Recognition of a DUF2917 domain-containing protein by a nanobody

The target, a DUF2917 domain-containing protein from Alcaligenaceae: MSFRLAGRSTMLLRRASGLRIVCHVGTLWVSEYRQPDDSVLHAGEAITVGSDRDVVLSGLPDAQVALIQVAGAP

The starting binder, a nanobody of 117 residues: QLQLVESGGGLVQAGGSMRLSCAASGSISNYAMGWHRQAPGKQRELVAAIVGGAEIYDDSVKGRFTISRDNTKNTVYLQMNSLKVEDTAVYYCARHRYSGGRWYTYWGQGTQVTVSS

Co-folded model of the target and the binder:
């Protein structure tokens, strides 16, 4: 699925292990709960969530985001 | 040809609860399913989604709304608790598919949720 983050908008991801997060446009800040290092994705970049810890997404200041399930889901 | 039919909307007092249902005419098990809402004078915005085992929530609804699905009934649910007047909107079920480098979204017809104070 694809959506836009703008202004002060954030999204919470729960139980997202194995989910691929893609930044299509803009800049995306990715913060994992209790992880000291955040990720910043520029346009065309992606990360796969490595754990089921909560993840917060926000734009810096705006981003177009896609979430893609990894193949081989149960 | 896919059909998504929302139900469960209506009038509720602030602080109340409501459960929305979205019945699909086909399988949903391998698709991203979402609830979007459109308040008067605003653009349609993502409220919650389920992608594989992952749940996605807009900050304004986290801790109050829960998305779930029953793949055997091809149905997606949105449990809405602690409702606020600002939750008043038409709520749309959507199926999202990525194919050929493009996103395709199939929309339901919507169900009205009105929260009164």
């Amino acid at each position: 699925m694809s959506f836009r983050l703008a202004g002060r908008s954030t999204m919470l991801l729960r139980r997202a292990s194995g989910l691929r997060i893609v930044c299509h446009v803009g800049t995306l800040w990715v913060s994992e709960y209790r992880q000291p290092d955040d990720s910043v994705l520029h346009a065309g970049e992606a990360i796969t969530v490595g754990s089921d810890r909560d993840v917060v997404l926000s734009g810096l200041p705006d981003a177009q985001v896609a979430l893609i399930q990894v193949a081989g889901a149960p | 040809q896919l059909q998504l039919v929302e139900s469960g909307g209506g009038l509720v007092q602030a602080g109340g609860s409501m459960r929305l249902s979205c019945a699909a005419s086909g399988s949903i098990s391998n698709y991203a399913m979402g609830w979007h809402r459109q308040a008067p004078g605003k653009q349609r915005e993502l409220v919650a989604a389920i992608v594989g085992g992952a749940e996605i929530y807009d900050d304004s609804v986290k801790g109050r709304f829960t998305i779930s699905r029953d793949n055997t009934k091809n149905t997606v649910y949105l449990q809405m608790n602690s409702l606020k007047v600002e939750d008043t909107a038409v709520y749309y079920c959507a199926r999202h598919r990525y194919s050929g480098g493009r996103w395709y979204t199939y929309w339901g017809q919507g169900t009205q949720v009105t929260v009164s104070s």

The site consists mainly of target strands and adjoining loops. Binder residues Glu55, Tyr57 and Asp59, in and just after CDR2, form backbone hydrogen bonds with target Arg14, Leu12 and Thr10, respectively. Binder Ile56 rests against target Met11, Leu13 and Leu67, while side chains from the framework, CDR2 and CDR3 gather around target Met1. Numbering is sequential along each chain.

All structures and outcomes here are computational predictions, and none comes from an assay. Each mutant is made from and compared with the reference, the best design so far, which is initially the starting binder.

1. Gly52 to Gln adds a side chain in CDR2, where the glycine only grazes target Gln69. Our model suggests that this substitution greatly hinders recognition of the target. The glutamine lies against Gln69, but the binder shifts, so the original fit may depend on glycine's small size or backbone freedom.

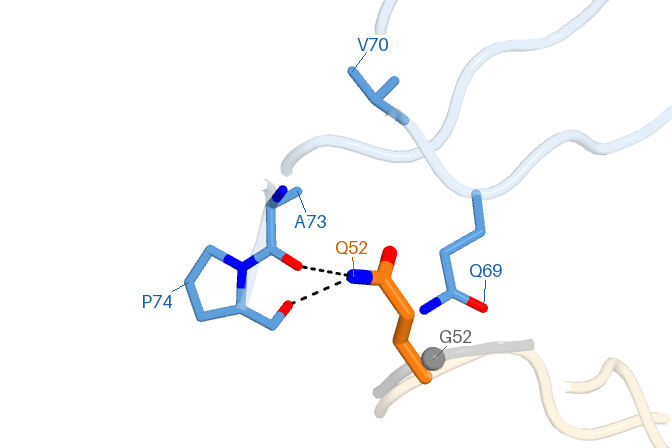
Gly52 to Gln beside target Gln69 and Val70, with the old side chain gray, the new one orange and target residues blue. Throughout, dashed lines are the polar contacts of just the one model drawn; the text goes by what most predictions agree on, which may be fewer bonds.

2. Ala54 to Val enlarges a CDR2 residue that touches target Ala16. The mutant is predicted to bind far more loosely than the reference. Valine reaches target Leu13 and Leu19 as well as Ala16, while binder Val51 loses contact with target Gln69. The branched side chain may gain its hydrophobic contacts at the expense of the loop's fit.

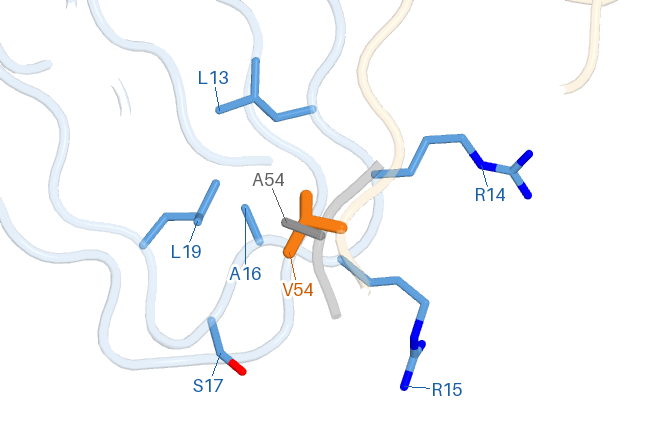
Ala54 to Val among target Leu13, Ala16 and Leu19.

3. Ala54 to Lys replaces the methyl group beside target Ala16 with a long, positively charged chain. With this substitution, the complex is expected to form much less readily. No reliable binding geometry emerges, although crowding is a plausible cause.

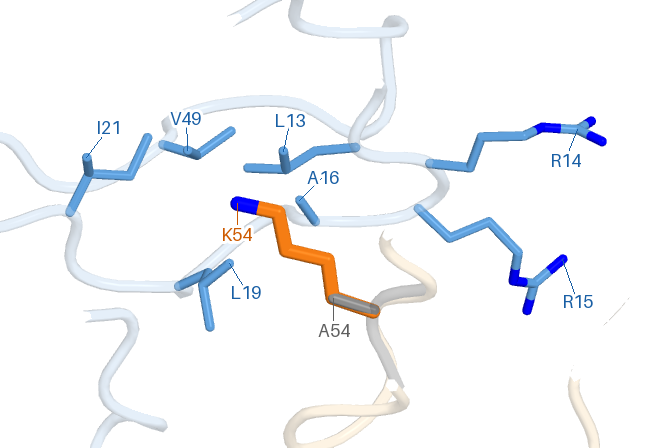
Ala54 to Lys, overlaid on the reference pose, near target Leu13, Ala16 and Leu19.

4. Tyr57 to Arg changes a CDR2 residue that pairs with the backbone of target Leu12 and leans against target Arg14. The binder bearing it is predicted to engage the target far less tightly than the reference does. Its placement is uncertain. An aromatic ring can lie favorably against arginine, and losing that contact may be costly.

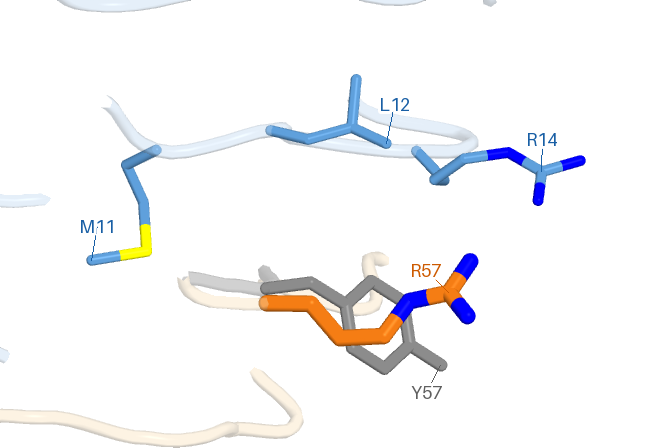
Tyr57 to Arg beside target Met11, Leu12 and Arg14.

5. Glu55 to His alters the CDR2 residue whose backbone bonds to that of target Arg14. Our model suggests that recognition suffers severely. The mutant cannot be placed with confidence, and the original contact, made through the backbone, does not explain the result.

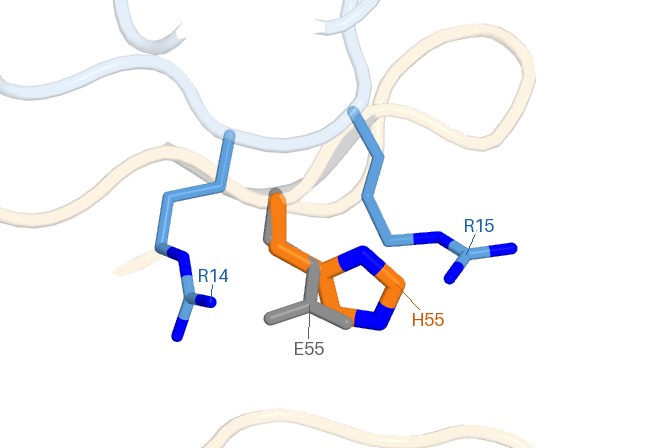
Glu55 to His, overlaid on the reference pose, beside target Arg14 and Arg15.

6. Ala54 to Trp puts the largest side chain where alanine meets target Ala16. Predicted binding is far looser than for the reference. No dependable pose is found, plausibly because the indole has too little room against the target loop.

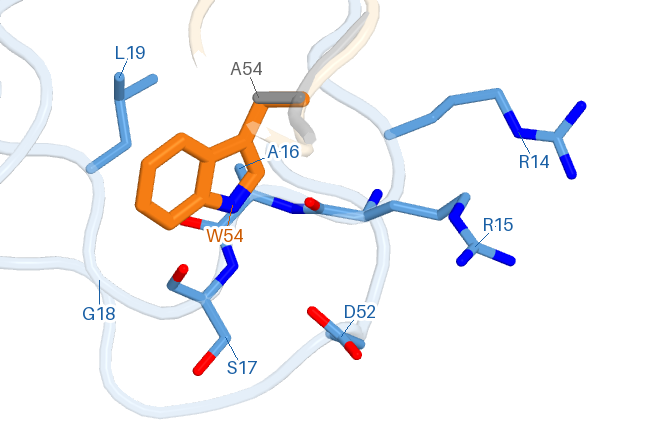
Ala54 to Trp, overlaid on the reference pose, near target Ala16, Ser17 and Leu19.

7. Asn30 to Val exchanges a polar CDR1 residue, in marginal contact with target Gln69, for a hydrophobic one. The complex is expected to form about as readily as before, and the reference is retained. Valine also just brushes Gln69, while binder Val51 loses its contact with that residue. Position 30 appears peripheral to recognition.

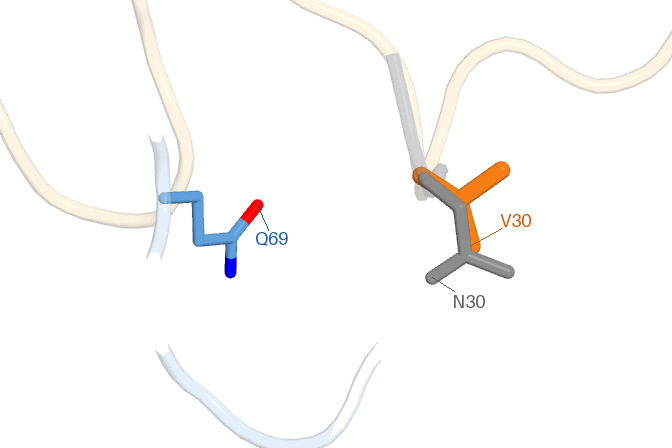
Asn30 to Val near target Gln69.

8. Ala49 to Leu lengthens a CDR2 side chain that touches target Met1. This binder is predicted to engage the target much less tightly than the reference does. It has no well-defined placement, perhaps because leucine takes up space that the methionine needs.

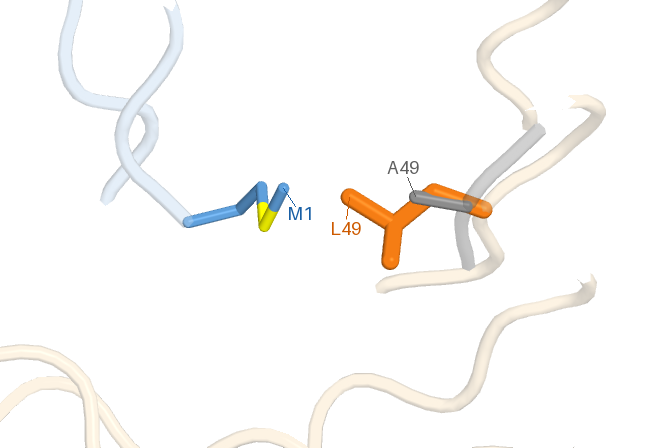
Ala49 to Leu beside target Met1.

9. Tyr57 to Pro replaces the residue that contacts target Arg14 and bonds to the backbone of target Leu12. Our model suggests that this strongly hinders recognition, and the binding geometry is unresolved. Like arginine, proline removes the aromatic ring. It also lacks an amide hydrogen, which probably compromises strand pairing.

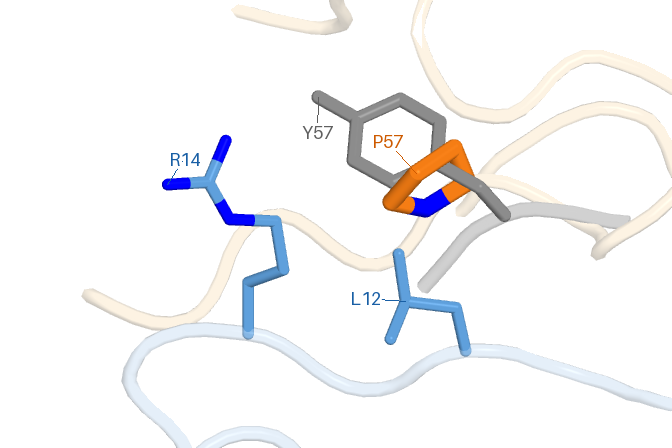
Tyr57 to Pro, overlaid on the reference pose, beside target Leu12 and Arg14.

10. Val51 to Phe enlarges a CDR2 residue nestled among target Met1, Leu19 and Gln69. The mutant is predicted to bind more loosely than the reference. The ring keeps Leu19 and Gln69 and adds target Leu67 and Ile68, but leaves Met1. Binder Tyr57 gains packing against target Leu12, while binder Trp103 loses target Ala66. The added contacts apparently fail to compensate for a poorer fit around Met1.

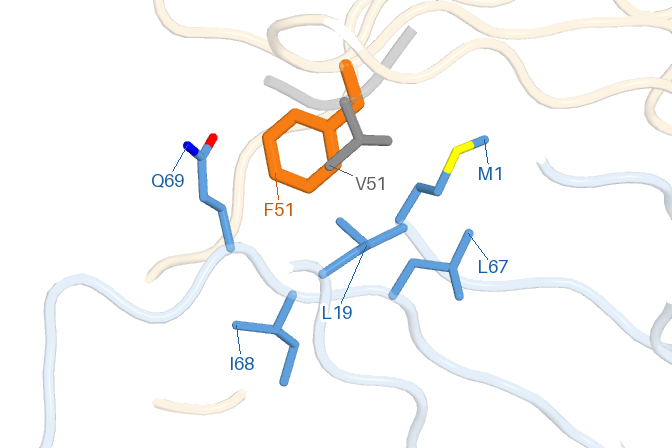
Val51 to Phe among target Met1, Leu19, Leu67, Ile68 and Gln69.

11. Ala54 to Gln brings a neutral, polar side chain to the contact with target Ala16. The complex is expected to form far less readily, and its structure is uncertain. Since glutamine is uncharged, size seems the likelier common factor at this position.

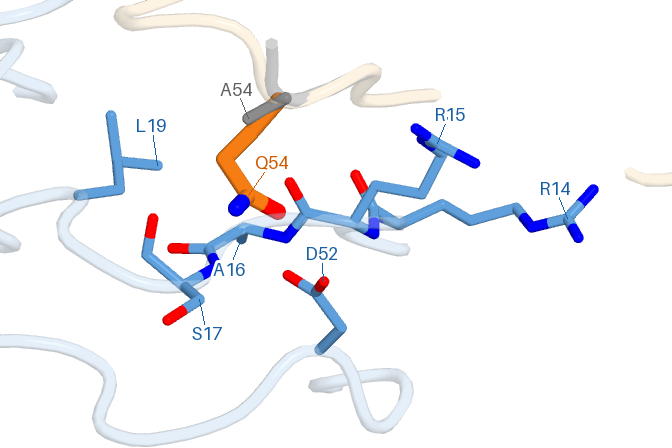
Ala54 to Gln, overlaid on the reference pose, near target Arg15, Ala16 and Ser17.

12. Ala54 to Pro sets a compact ring where alanine touches target Ala16. The resulting binder is predicted to hold the target far less tightly than the reference does. No trustworthy pose results. Besides adding bulk, proline may distort the backbone leading into the paired strand.

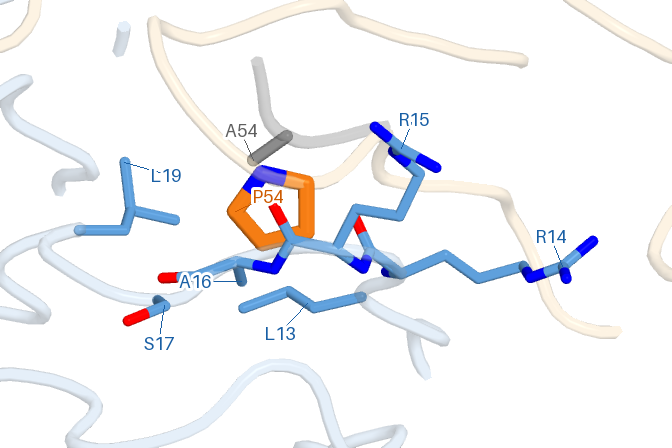
Ala54 to Pro, overlaid on the reference pose, near target Arg14, Arg15 and Ala16.

13. Glu55 to Tyr places an aromatic ring on the residue paired with target Arg14. Our model suggests that recognition is essentially unaffected, so the reference stands. The backbone bond persists and the ring lies against target Arg15, while binder Val51 loses target Gln69. A negative charge thus seems dispensable here, at least when tyrosine replaces it.

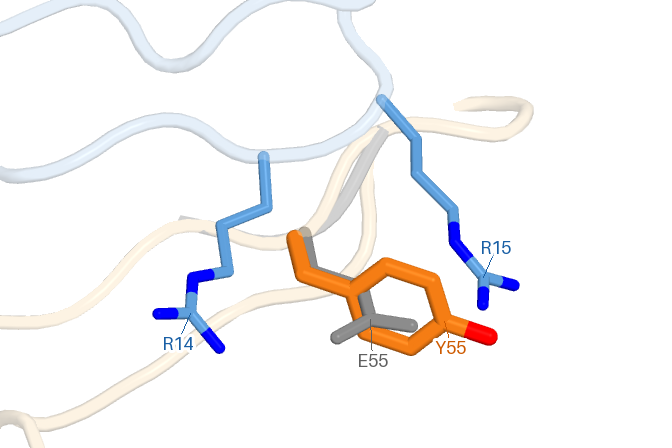
Glu55 to Tyr beside target Arg14 and Arg15.

14. Glu55 to Lys reverses the charge at the same backbone contact with target Arg14. Computed binding is far looser than for the reference, with no settled geometry. Repulsion from target Arg14 and Arg15 could contribute, but it would not account for the mostly neutral histidine, so the position's preferences remain partly unexplained.

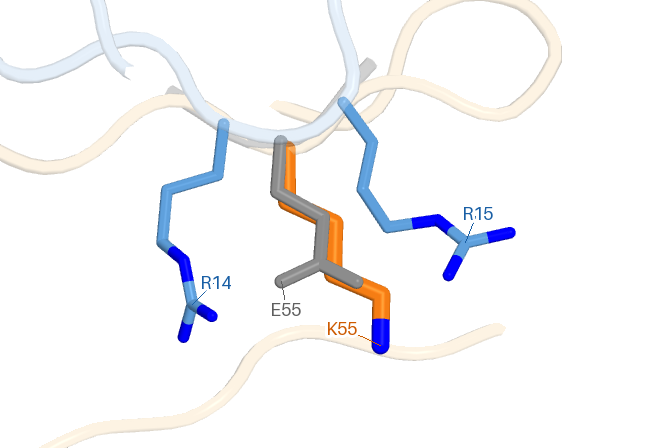
Glu55 to Lys, overlaid on the reference pose, beside target Arg14 and Arg15.

15. Ala54 to Tyr introduces a phenol ring at the contact with target Ala16. The complex is expected to form much less readily. New contacts cannot be assigned reliably, but the outcome is consistent with restricted space.

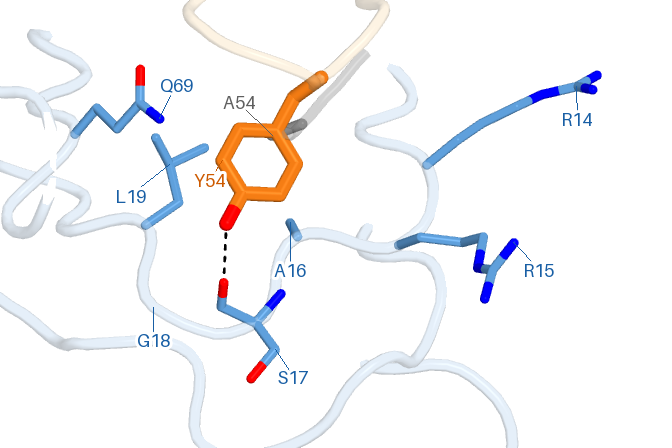
Ala54 to Tyr near target Ala16, Leu19 and Gln69.

16. Ala54 to Met offers target Ala16 a flexible hydrophobic neighbor in place of a methyl group. This binder is predicted to engage far less tightly than the reference does, and its orientation is undetermined. Even a pliable, nonpolar chain appears too large here.

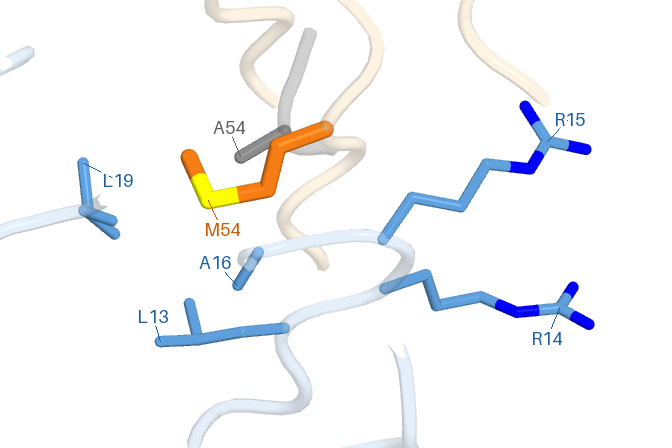
Ala54 to Met near target Leu13, Ala16 and Leu19.

17. His96 to Met changes a CDR3 residue that rests against target Met1. Our model suggests that the substitution greatly impairs recognition. No convincing arrangement emerges. Histidine's flat, polar ring may shape the space around Met1 in a way that a flexible chain cannot.

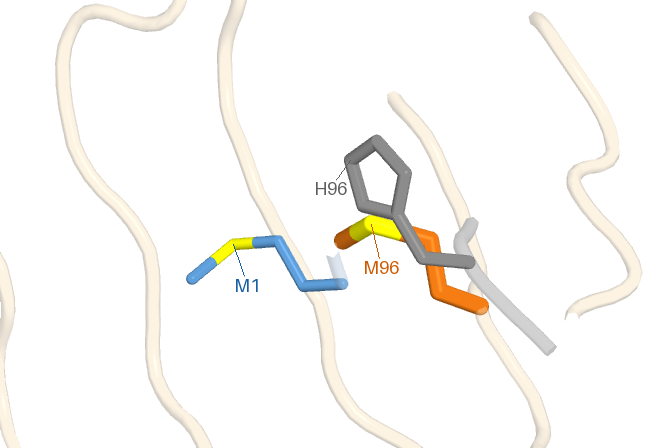
His96 to Met beside target Met1.

18. Gly53 to Arg adds a long, positive side chain in CDR2, where glycine lightly contacts target Arg14 and Arg15. The mutant is predicted to bind more tightly and becomes the reference. The arginine forms a salt bridge with target Asp52, an attraction that presumably outweighs its proximity to the like charge of target Arg15.

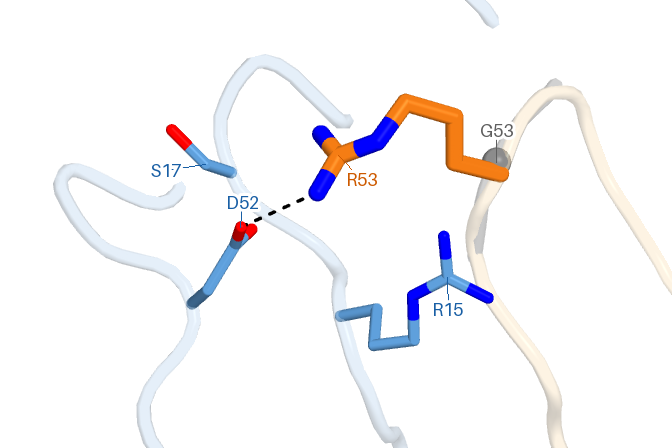
Gly53 to Arg near target Arg15, Ser17 and Asp52.

19. Trp103 to Asp, made with Arg53 in place, replaces a CDR3 ring that contacts target Met1, Ser2 and Ile68. The complex is expected to form far more readily, and the substitution is kept. Aspartate still touches Met1 and Ser2 and adds a hydrogen bond to the Ser2 backbone. Binder Ala32 now meets Met1, while binder Tyr98 hydrogen-bonds to target His24 and contacts target Ala66. The smaller, polar residue may both anchor CDR3 and let neighboring residues settle closer.

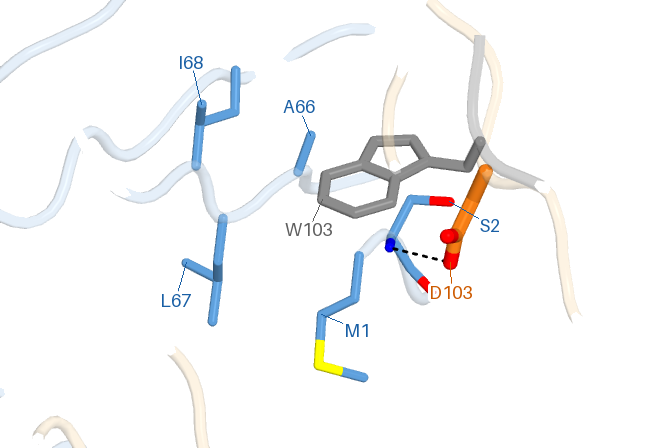
Trp103 to Asp near target Met1, Ser2, Ala66 and Ile68.

The best design of the series combines Gly53 to Arg with Trp103 to Asp. It has a confidently modelled interface and is predicted to bind far better than the starting nanobody.

Its sequence: QLQLVESGGGLVQAGGSMRLSCAASGSISNYAMGWHRQAPGKQRELVAAIVGRAEIYDDSVKGRFTISRDNTKNTVYLQMNSLKVEDTAVYYCARHRYSGGRDYTYWGQGTQVTVSS

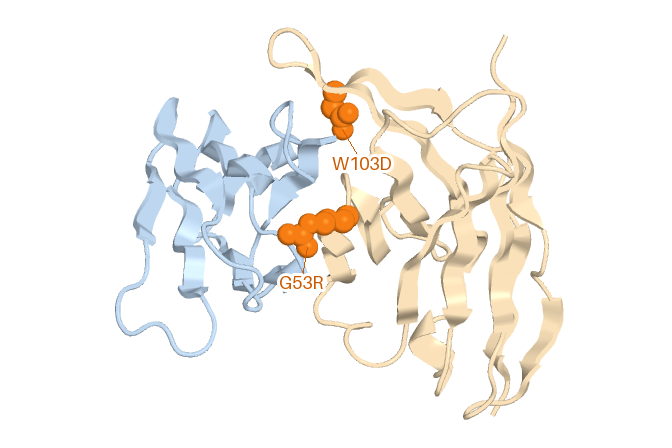
The final complex, with the target pale blue, the binder pale orange and the substituted binder side chains Arg53 and Asp103 as orange spheres.

The predictions favor a binder that pairs its backbone at positions 55, 57 and 59 with the target strand from Thr10 to Arg14. Hydrophobic side chains accompany this pairing, with binder Ile56 and Leu46 both covering target Met11, although neither is varied here. Tyrosine is preferred to arginine or proline at 57, and glutamate or tyrosine to histidine or lysine at 55. Around target Met1, the favored binder residues are a small Ala49, a compact Val51 and the ring of His96.

The predicted gains come with specific polar partners: binder Arg53 for target Asp52, and binder Asp103 for the backbone of target Ser2, accompanied by binder Tyr98 reaching target His24. The predictions argue against added bulk at binder positions 49, 51 and 52, and most consistently at 54, where alanine fares far better than every replacement tried, even one that touches more of the target.